# Side-chain replacements in a minibinder against a molybdopterin synthase subunit

The starting design was a 72-residue minibinder that lay with an N-terminal loop and two helices against a bacterial molybdopterin synthase sulfur carrier subunit. All structures and binding outcomes described here were computed, not measured.

Target: MWVKVKFFASLRELMNRADARVELPEGGSVEDVWLAASDGREKPANVLAAVNMEYVDFSAPVRDGDEVAFFPPVTGG

Starting design: SSSRYGPLSEEQIRLIFEELRESQRRYQDLRRRVIRSGGRDEALREELRTAAGDLGYRMEAVIRLIRRLQNQ

Modelled complex:
Amino acid sequence: MWVKVKFFASLRELMNRADARVELPEGGSVEDVWLAASDGREKPANVLAAVNMEYVDFSAPVRDGDEVAFFPPVTGG
Amino acid sequence: SSSRYGPLSEEQIRLIFEELRESQRRYQDLRRRVIRSGGRDEALREELRTAAGDLGYRMEAVIRLIRRLQNQ
């Protein structure tokens, strides 16, 4: 399946791009999308995710054509 | 679709709203700084545009979250 990925704030600099498209096996989760888009990096603590502009847990299922957004942590207010 | 977006923890929800507030603060600070520079600082204007887009996305996602929570 193909998934669109958006990186916000400091993740744009870290990933050296604002957007990506990733291909992964059917039945994947947001965590799997993160691993595919981050080149195998483990899910960091406190990164937020959304699927089609809906905040979700990283265990949430992803389907072909979904858009997944990642937001870096904003700790310490 | 209701079952796709399983429940978020109370801590995750709190973090979502905290980060929305932070994004709003950053946007307003950049807006004030652009006004003070008379709009002549192009790098600052670019930062503001990026912050506005980030805030807009977060606001839409929070609106959807609120609607989901209201539908219990």
């Amino acid at each position: 399946m193909w998934v669109k990925v958006k990186f916000f704030a400091s993740l744009r600099e870290l990933m050296n791009r604002a957007d990506a498209r990733v291909e992964l096996p059917e039945g994947g989760s947001v965590e799997d999308v993160w691993l595919a888009a981050s080149d195998g990096r483990e899910k960091p603590a406190n990164v937020l995710a959304a699927v089609n502009m809906e905040y979700v847990d990283f265990s949430a299922p992803v389907r072909d054509g979904d858009e997944v957004a990642f937001f870096p942590p904003v700790t310490g207010g | 679709s209701s079952s796709r977006y399983g429940p978020l923890s109370e801590e995750q929800i709190r973090l979502i709203f905290e980060e929305l507030r932070e994004s709003q603060r950053r946007y307003q600070d950049l807006r004030r700084r652009v006004i003070r520079s008379g709009g002549r600082d192009e790098a600052l204007r670019e930062e503001l545009r990026t912050a506005a887009g980030d805030l807009g996305y977060r606001m839409e996602a929070v609106i959807r979250l609120i609607r989901r929570l209201q539908n219990q």

The binder's loop rested near target Val56 and Arg63, and its first helix ran past Leu48 and Tyr55 to Val74. Its second helix covered target Phe8, Met53 and Phe71 and reached Glu54. Each design was built from and compared with the best one so far, called the template. Replacements always refer to the binder.

## Ile16Met

Ile16Met greatly reduced predicted binding. In the first helix, isoleucine had packed against target Leu48 and Tyr55, whereas the methionine design could not be placed with confidence. Methionine is also hydrophobic, so the loss suggested a need for isoleucine's compact, branched shape.

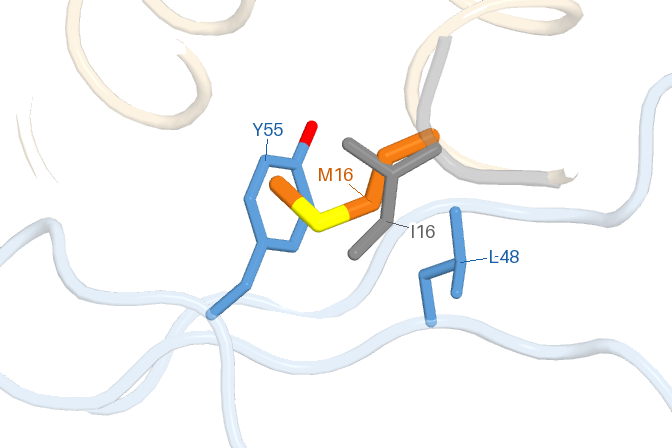
Ile16Met overlaid on the template's pose, with the old side chain gray, the new one orange, and target Leu48 and Tyr55 blue. Only one of the repeated predictions is pictured each time, with dashes for its possible hydrogen bonds; the text counts only contacts that most of the models share.

## Leu8Ala and Asp54Asn

With Leu8Ala and Asp54Asn, predicted affinity was much lower and no reliable binding mode emerged. Loop residue Leu8 had touched target Tyr55 and Val56, and Asp54 in the second helix had lain against target Phe8. Either the lost hydrophobic bulk or the lost charge could have been responsible.

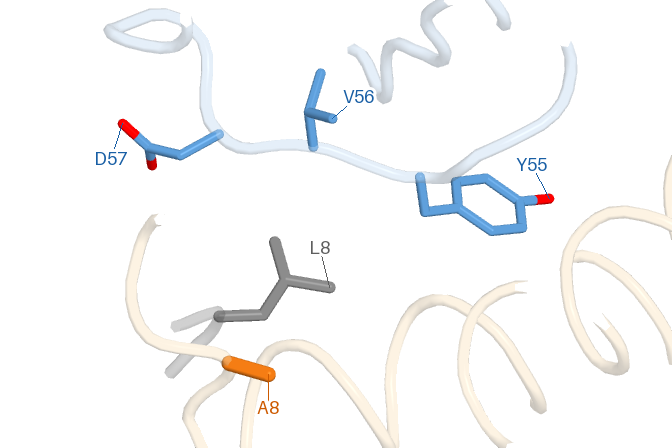
Leu8Ala overlaid on the template's pose, beside target Tyr55, Val56 and Asp57.

## Arg64Glu

The Arg64Glu design came out behind in the prediction. Arginine had packed from the second helix onto target Met53 and Glu54. Glutamate gave up Met53 and brought a negative charge close to Glu54, a probable source of repulsion.

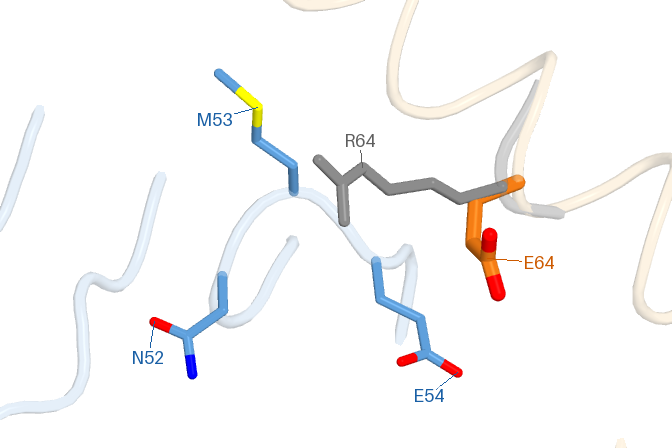
Arg64Glu with target Asn52, Met53 and Glu54.

## Glu19Phe and Asp54Tyr

Together, Glu19Phe and Asp54Tyr sharply reduced predicted binding. Glu19, in the first helix, had contacted target Leu48, Pro73 and Val74 and hydrogen-bonded to the Val74 backbone, while Asp54 had met target Phe8. The new design's placement was uncertain. Either ring may have been too bulky, even beside hydrophobic neighbors.

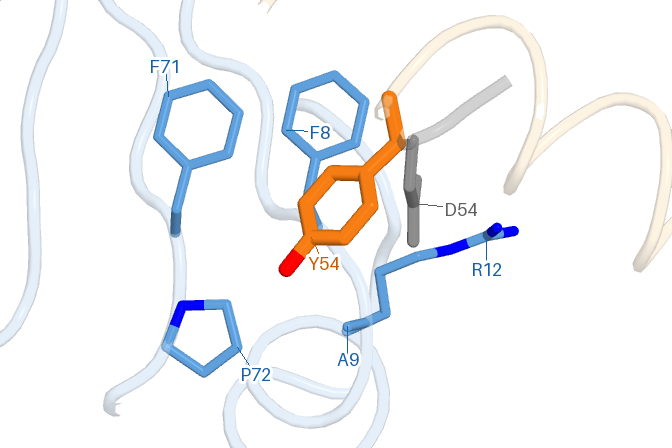
Asp54Tyr among target Phe8, Ala9, Arg12, Phe71 and Pro72.

## Arg4Lys and Ile16Glu

Arg4Lys with Ile16Glu fell far behind in the prediction and yielded no dependable complex. In the loop, Arg4 had formed a salt bridge with target Asp66 and lain against Arg63 despite their like charges. Lysine preserved the charge, whereas glutamate put an acid where Ile16 had met target Leu48 and Tyr55. The latter seemed more disruptive, but the effects were not separated.

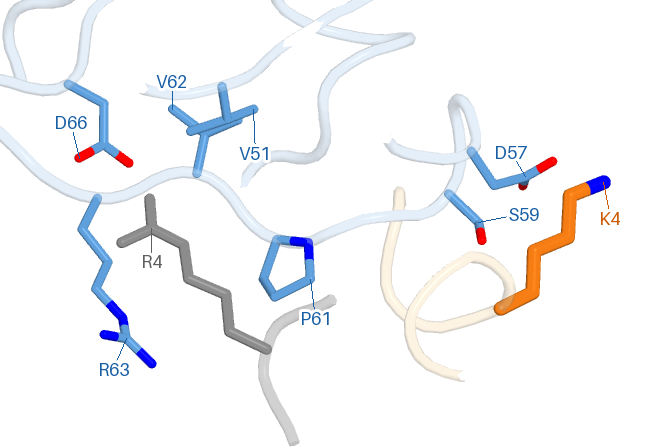
Arg4Lys overlaid on the template's pose, near target Pro61, Arg63 and Asp66.

## Ala61Ile

Predicted affinity was lower with Ala61Ile. Alanine, in the second helix, had touched target Tyr55, and isoleucine also reached Met53 and Phe71. However, binder Glu19 lost contact with target Leu48, so the branched side chain may have disturbed the seating of the helices.

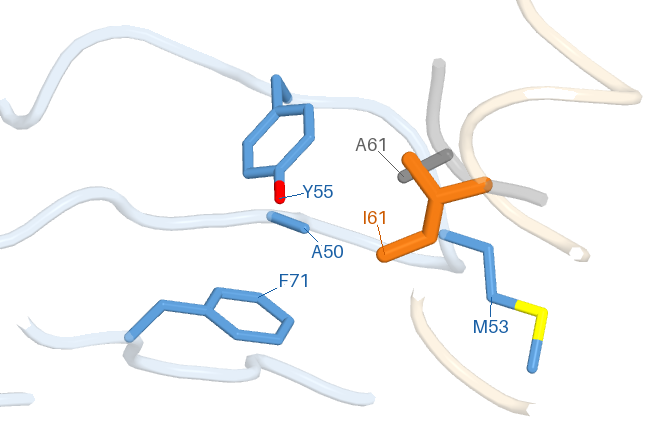
Ala61Ile with target Ala50, Met53, Tyr55 and Phe71.

## Glu18Arg and Glu22Ala

Glu18Arg and Glu22Ala, both in the first helix, improved predicted binding. Position 18 had no persistent target contact before or after, position 22 stayed against target Val74, and binder Tyr5 lost its contact with target Glu54. These contacts did not explain the gain, although shedding negative charge may have suited a target with several acidic residues. Both replacements entered the template.

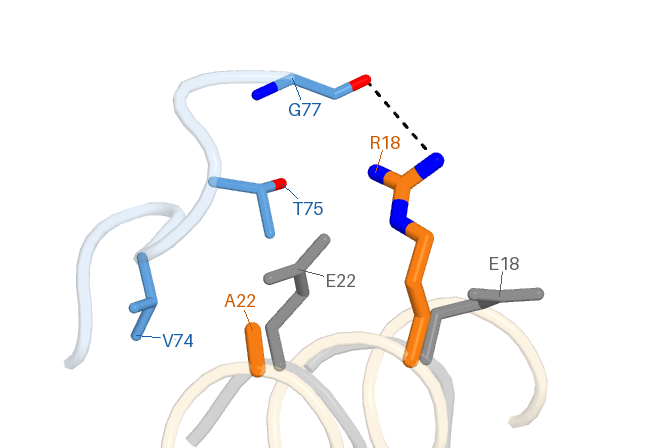
Glu18Arg and Glu22Ala near target Val74, Thr75 and Gly77.

## Ile16Trp and Arg64Val

Combining Ile16Trp with Arg64Val gave a much lower predicted affinity. Tryptophan still met target Leu48 and Tyr55, but valine retained Glu54 without reaching Met53. Hydrogen bonds from binder Gln12 to target Asp57 and from binder Asp54 to the target Ala9 backbone disappeared. The large indole may have shifted the binder, though the shortening at position 64 could also have mattered.

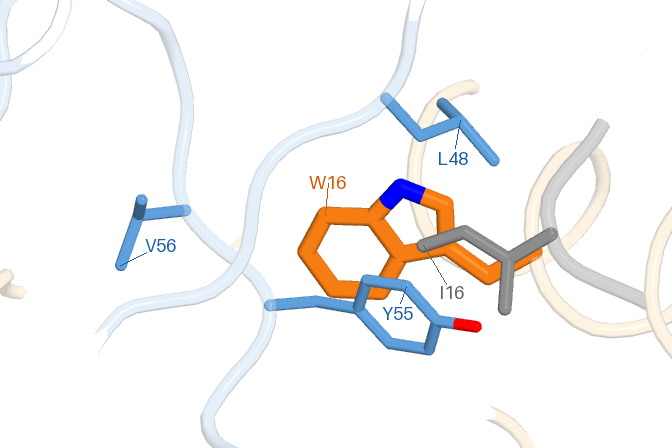
Ile16Trp against target Leu48, Tyr55 and Val56.

## Arg68Ala

Arg68Ala reduced predicted binding. Late in the second helix, arginine had made a salt bridge with target Glu54 and a hydrogen bond to the Tyr55 backbone. Alanine made no lasting contact, and the bridge between binder Arg4 and target Asp66 also vanished. Arg68 therefore appeared to anchor this end of the interface.

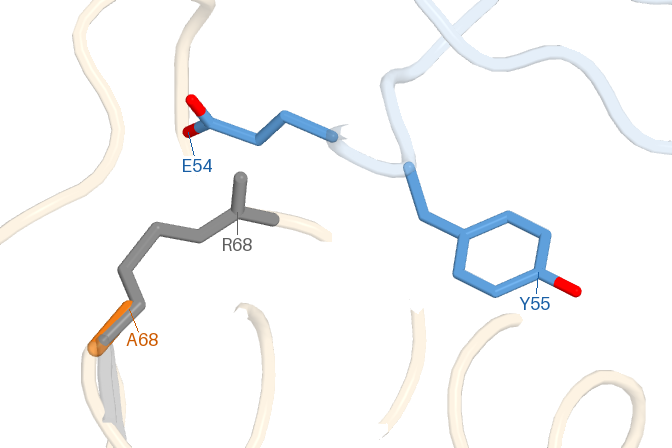
Arg68Ala beside target Glu54 and Tyr55.

## Val62Leu and Arg64Tyr

The design carrying Val62Leu and Arg64Tyr came out far behind in the prediction, without a trustworthy placement. Val62 had only grazed target Tyr55, while Arg64 had lain across Met53 and Glu54. Crowding by leucine and loss of the positive charge near Glu54 were both possible causes.

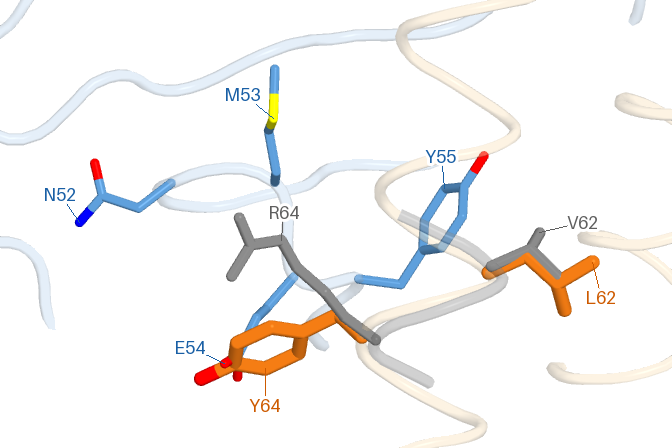
Val62Leu and Arg64Tyr overlaid on the template's pose, near target Met53, Glu54 and Tyr55.

## Ile16Ala and Gly53Tyr

Predicted binding was severely reduced by Ile16Ala with Gly53Tyr, and the complex was not confidently modelled. Alanine removed most of the side chain that had met target Leu48 and Tyr55. Tyrosine added a ring to the second helix where glycine had just brushed target Phe8. A cavity, a clash or both may have resulted.

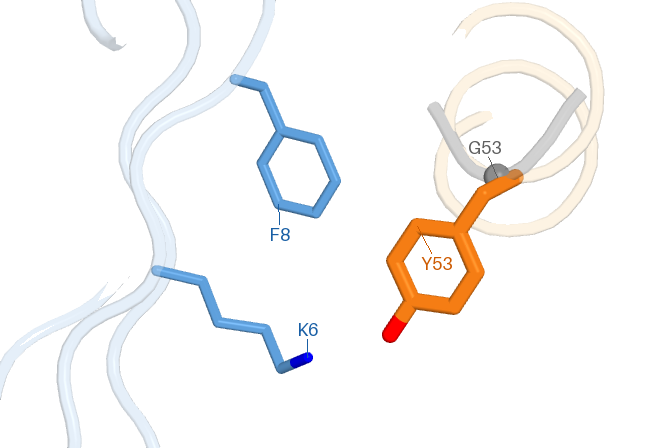
Gly53Tyr overlaid on the template's pose, near target Lys6 and Phe8.

## Arg58Ile

Arg58Ile raised predicted affinity. Both residues packed from the second helix onto target Phe71, but isoleucine offered the ring an uncharged, hydrophobic partner, plausibly a better match. Binder Arg18 now touched target Val74, and binder Arg64 gained a hydrogen bond to the target Asn52 backbone, while binder Glu19 lost its bond to the Val74 backbone. Ile58 was carried forward.

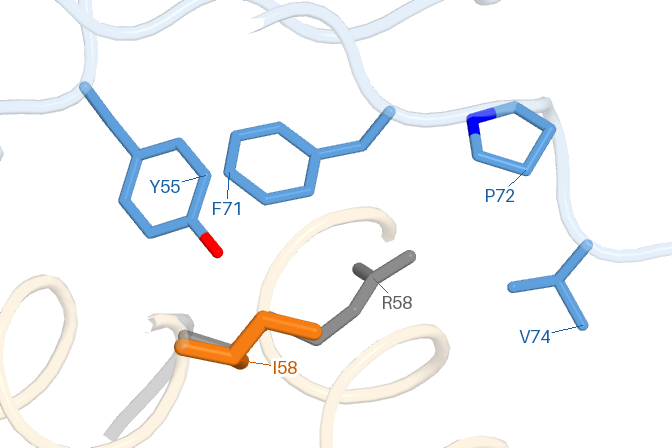
Arg58Ile with target Tyr55, Phe71, Pro72 and Val74.

## Leu8His and Tyr57Phe

Leu8His together with Tyr57Phe lowered predicted affinity substantially. Histidine kept leucine's contacts with target Tyr55 and Val56 and hydrogen-bonded to the Tyr55 backbone, while binder Arg68 lost its bond to that backbone. In the second helix, phenylalanine retained the packing on target Phe8, Met53, Ala69 and Phe71 but lacked the hydroxyl that had bonded to Glu67. Either change could have accounted for the decline.

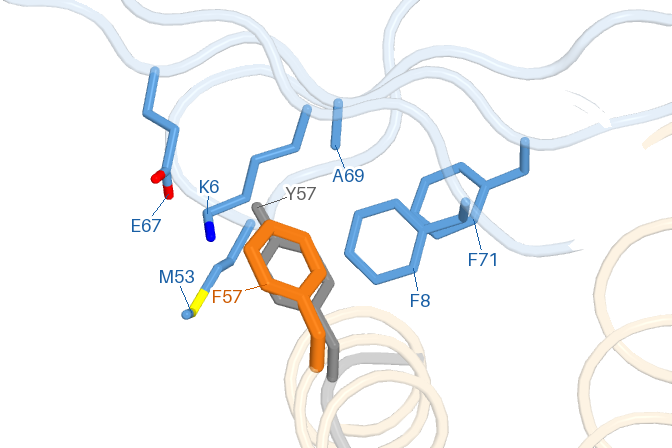
Tyr57Phe among target Phe8, Met53, Glu67, Ala69 and Phe71.

## Tyr5Phe and Glu19Asn

With Tyr5Phe and Glu19Asn, the design came out ahead in the prediction. In the template, loop residue Tyr5 had packed only on target Val56, whereas phenylalanine also reached Val51, Glu54 and Ala60. Glu19 had touched target Leu48, Phe71 and Val74 and hydrogen-bonded to Tyr55. Asparagine kept Leu48 and bonded instead to the Pro72 backbone. Both changes reduced polarity or charge at largely hydrophobic sites, which may have helped, and both joined the template.

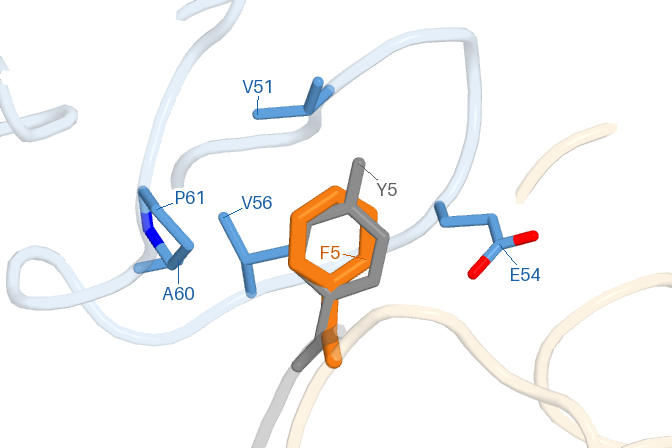
Tyr5Phe with target Val51, Glu54, Val56, Ala60 and Pro61.

## Ala61Leu

Ala61Leu left predicted binding essentially unchanged and was not retained. Leucine extended alanine's contacts with target Met53 and Tyr55 to Ala50, Glu54 and Phe71. As with isoleucine on an earlier template, broader contact brought no advantage, perhaps because accommodating the bulk offset the added packing.

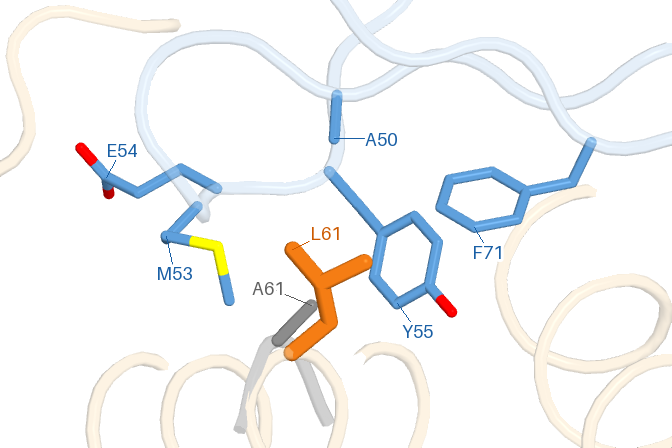
Ala61Leu with target Ala50, Met53, Glu54, Tyr55 and Phe71.

## Ile16Tyr and Ile58Val

Predicted affinity dropped steeply with Ile16Tyr and Ile58Val. Tyrosine still packed on target Leu48 and Tyr55 and added a hydrogen bond to the Val56 backbone, and valine stayed on Phe71. However, binder Gln12, Leu15 and Asn19 lost their links to target Asp57, Asn46 and Pro72, respectively. This suggested displacement of the first helix by the ring, although valine's share was unknown.

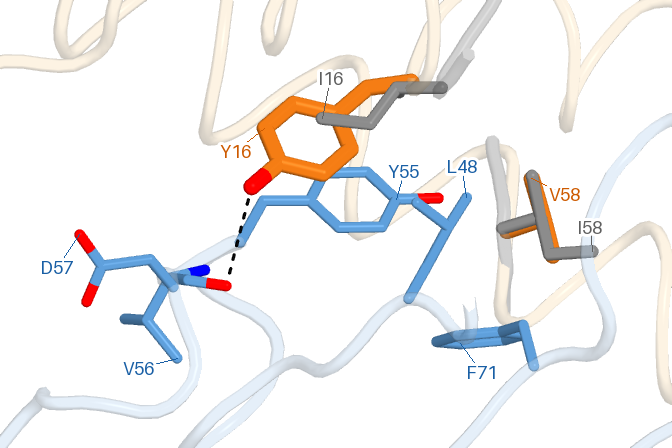
Ile16Tyr and Ile58Val with target Leu48, Tyr55, Val56, Asp57 and Phe71.

## Gly6Pro and Thr50Ser

Gly6Pro with Thr50Ser came out about level in the prediction, so the template stood. Loop position 6 made no stable target contact with either residue, though binder Phe5 gained one with target Pro61. In the second helix, serine hydrogen-bonded to target Arg12, which threonine had scarcely touched. Such a peripheral bond may have gained little over bonding to water.

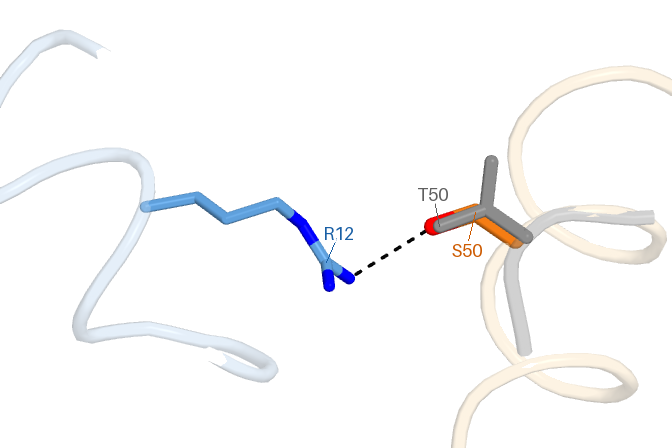
Thr50Ser beside target Arg12.

## Gln24Glu

Predicted binding was effectively unchanged by Gln24Glu, which was not kept. Neither residue at this first-helix position engaged the target consistently, so the added charge was probably too distant to matter.

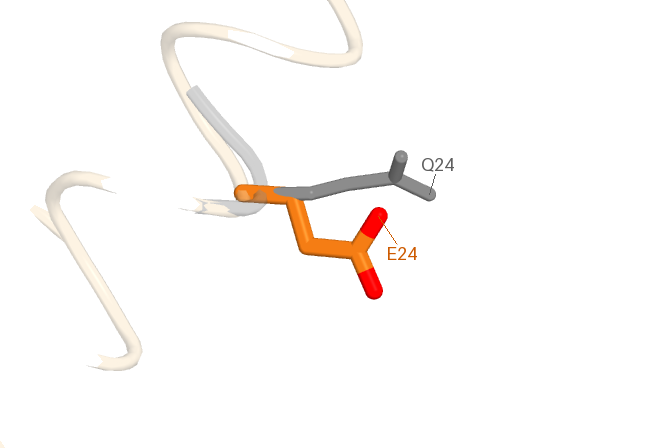
Gln24Glu, with no target residue close enough to be drawn.

## The final design and the target's preferences

The best design carried Tyr5Phe, Glu18Arg, Glu19Asn, Glu22Ala and Arg58Ile. Its predicted binding was greatly improved over the start, and its interface was modelled with confidence.

Final design: SSSRFGPLSEEQIRLIFRNLRASQRRYQDLRRRVIRSGGRDEALREELRTAAGDLGYIMEAVIRLIRRLQNQ

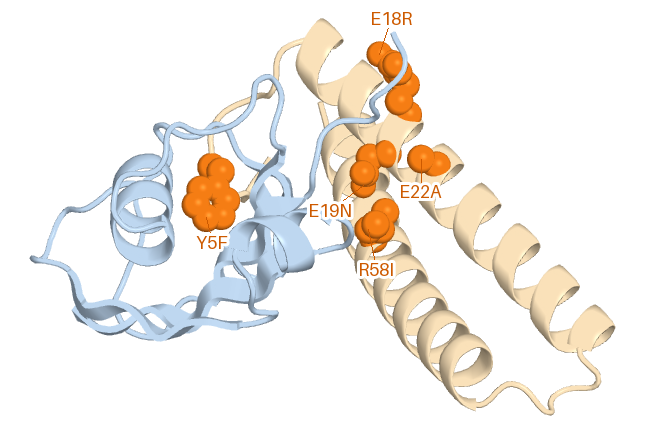
The final complex, with the target pale blue, the binder pale orange and the side chains that differ from the start as orange spheres.

The predictions favored closely fitted hydrophobic side chains on the binder: Ile16 against target Leu48 and Tyr55, and Ile58 against Phe71. Every design that replaced Ile16 fell far behind, although only methionine was tested alone. Paired replacements gave less direct support for Phe5 and Leu8 around target Val56, and for Tyr57 across target Phe8 and Met53 with its hydroxyl on Glu67.

Around this core, the predictions favored arginine at binder positions 64 and 68, near target Glu54. Binder Arg4, Gln12 and Asp54 supplied polar links to target Asp66, Asp57 and Arg12, respectively. Toward target Pro72 and Val74, the preferred designs had Arg18, Asn19 and Ala22 in place of glutamates.

The changes to avoid, by these predictions, were reshaping position 16, placing an acid beside target Glu54, truncating Arg68 and introducing rings at position 19, 53, 54 or 64, although those rings were tested only in combinations. Alanine sufficed at position 61, where more contact did not bring higher predicted affinity.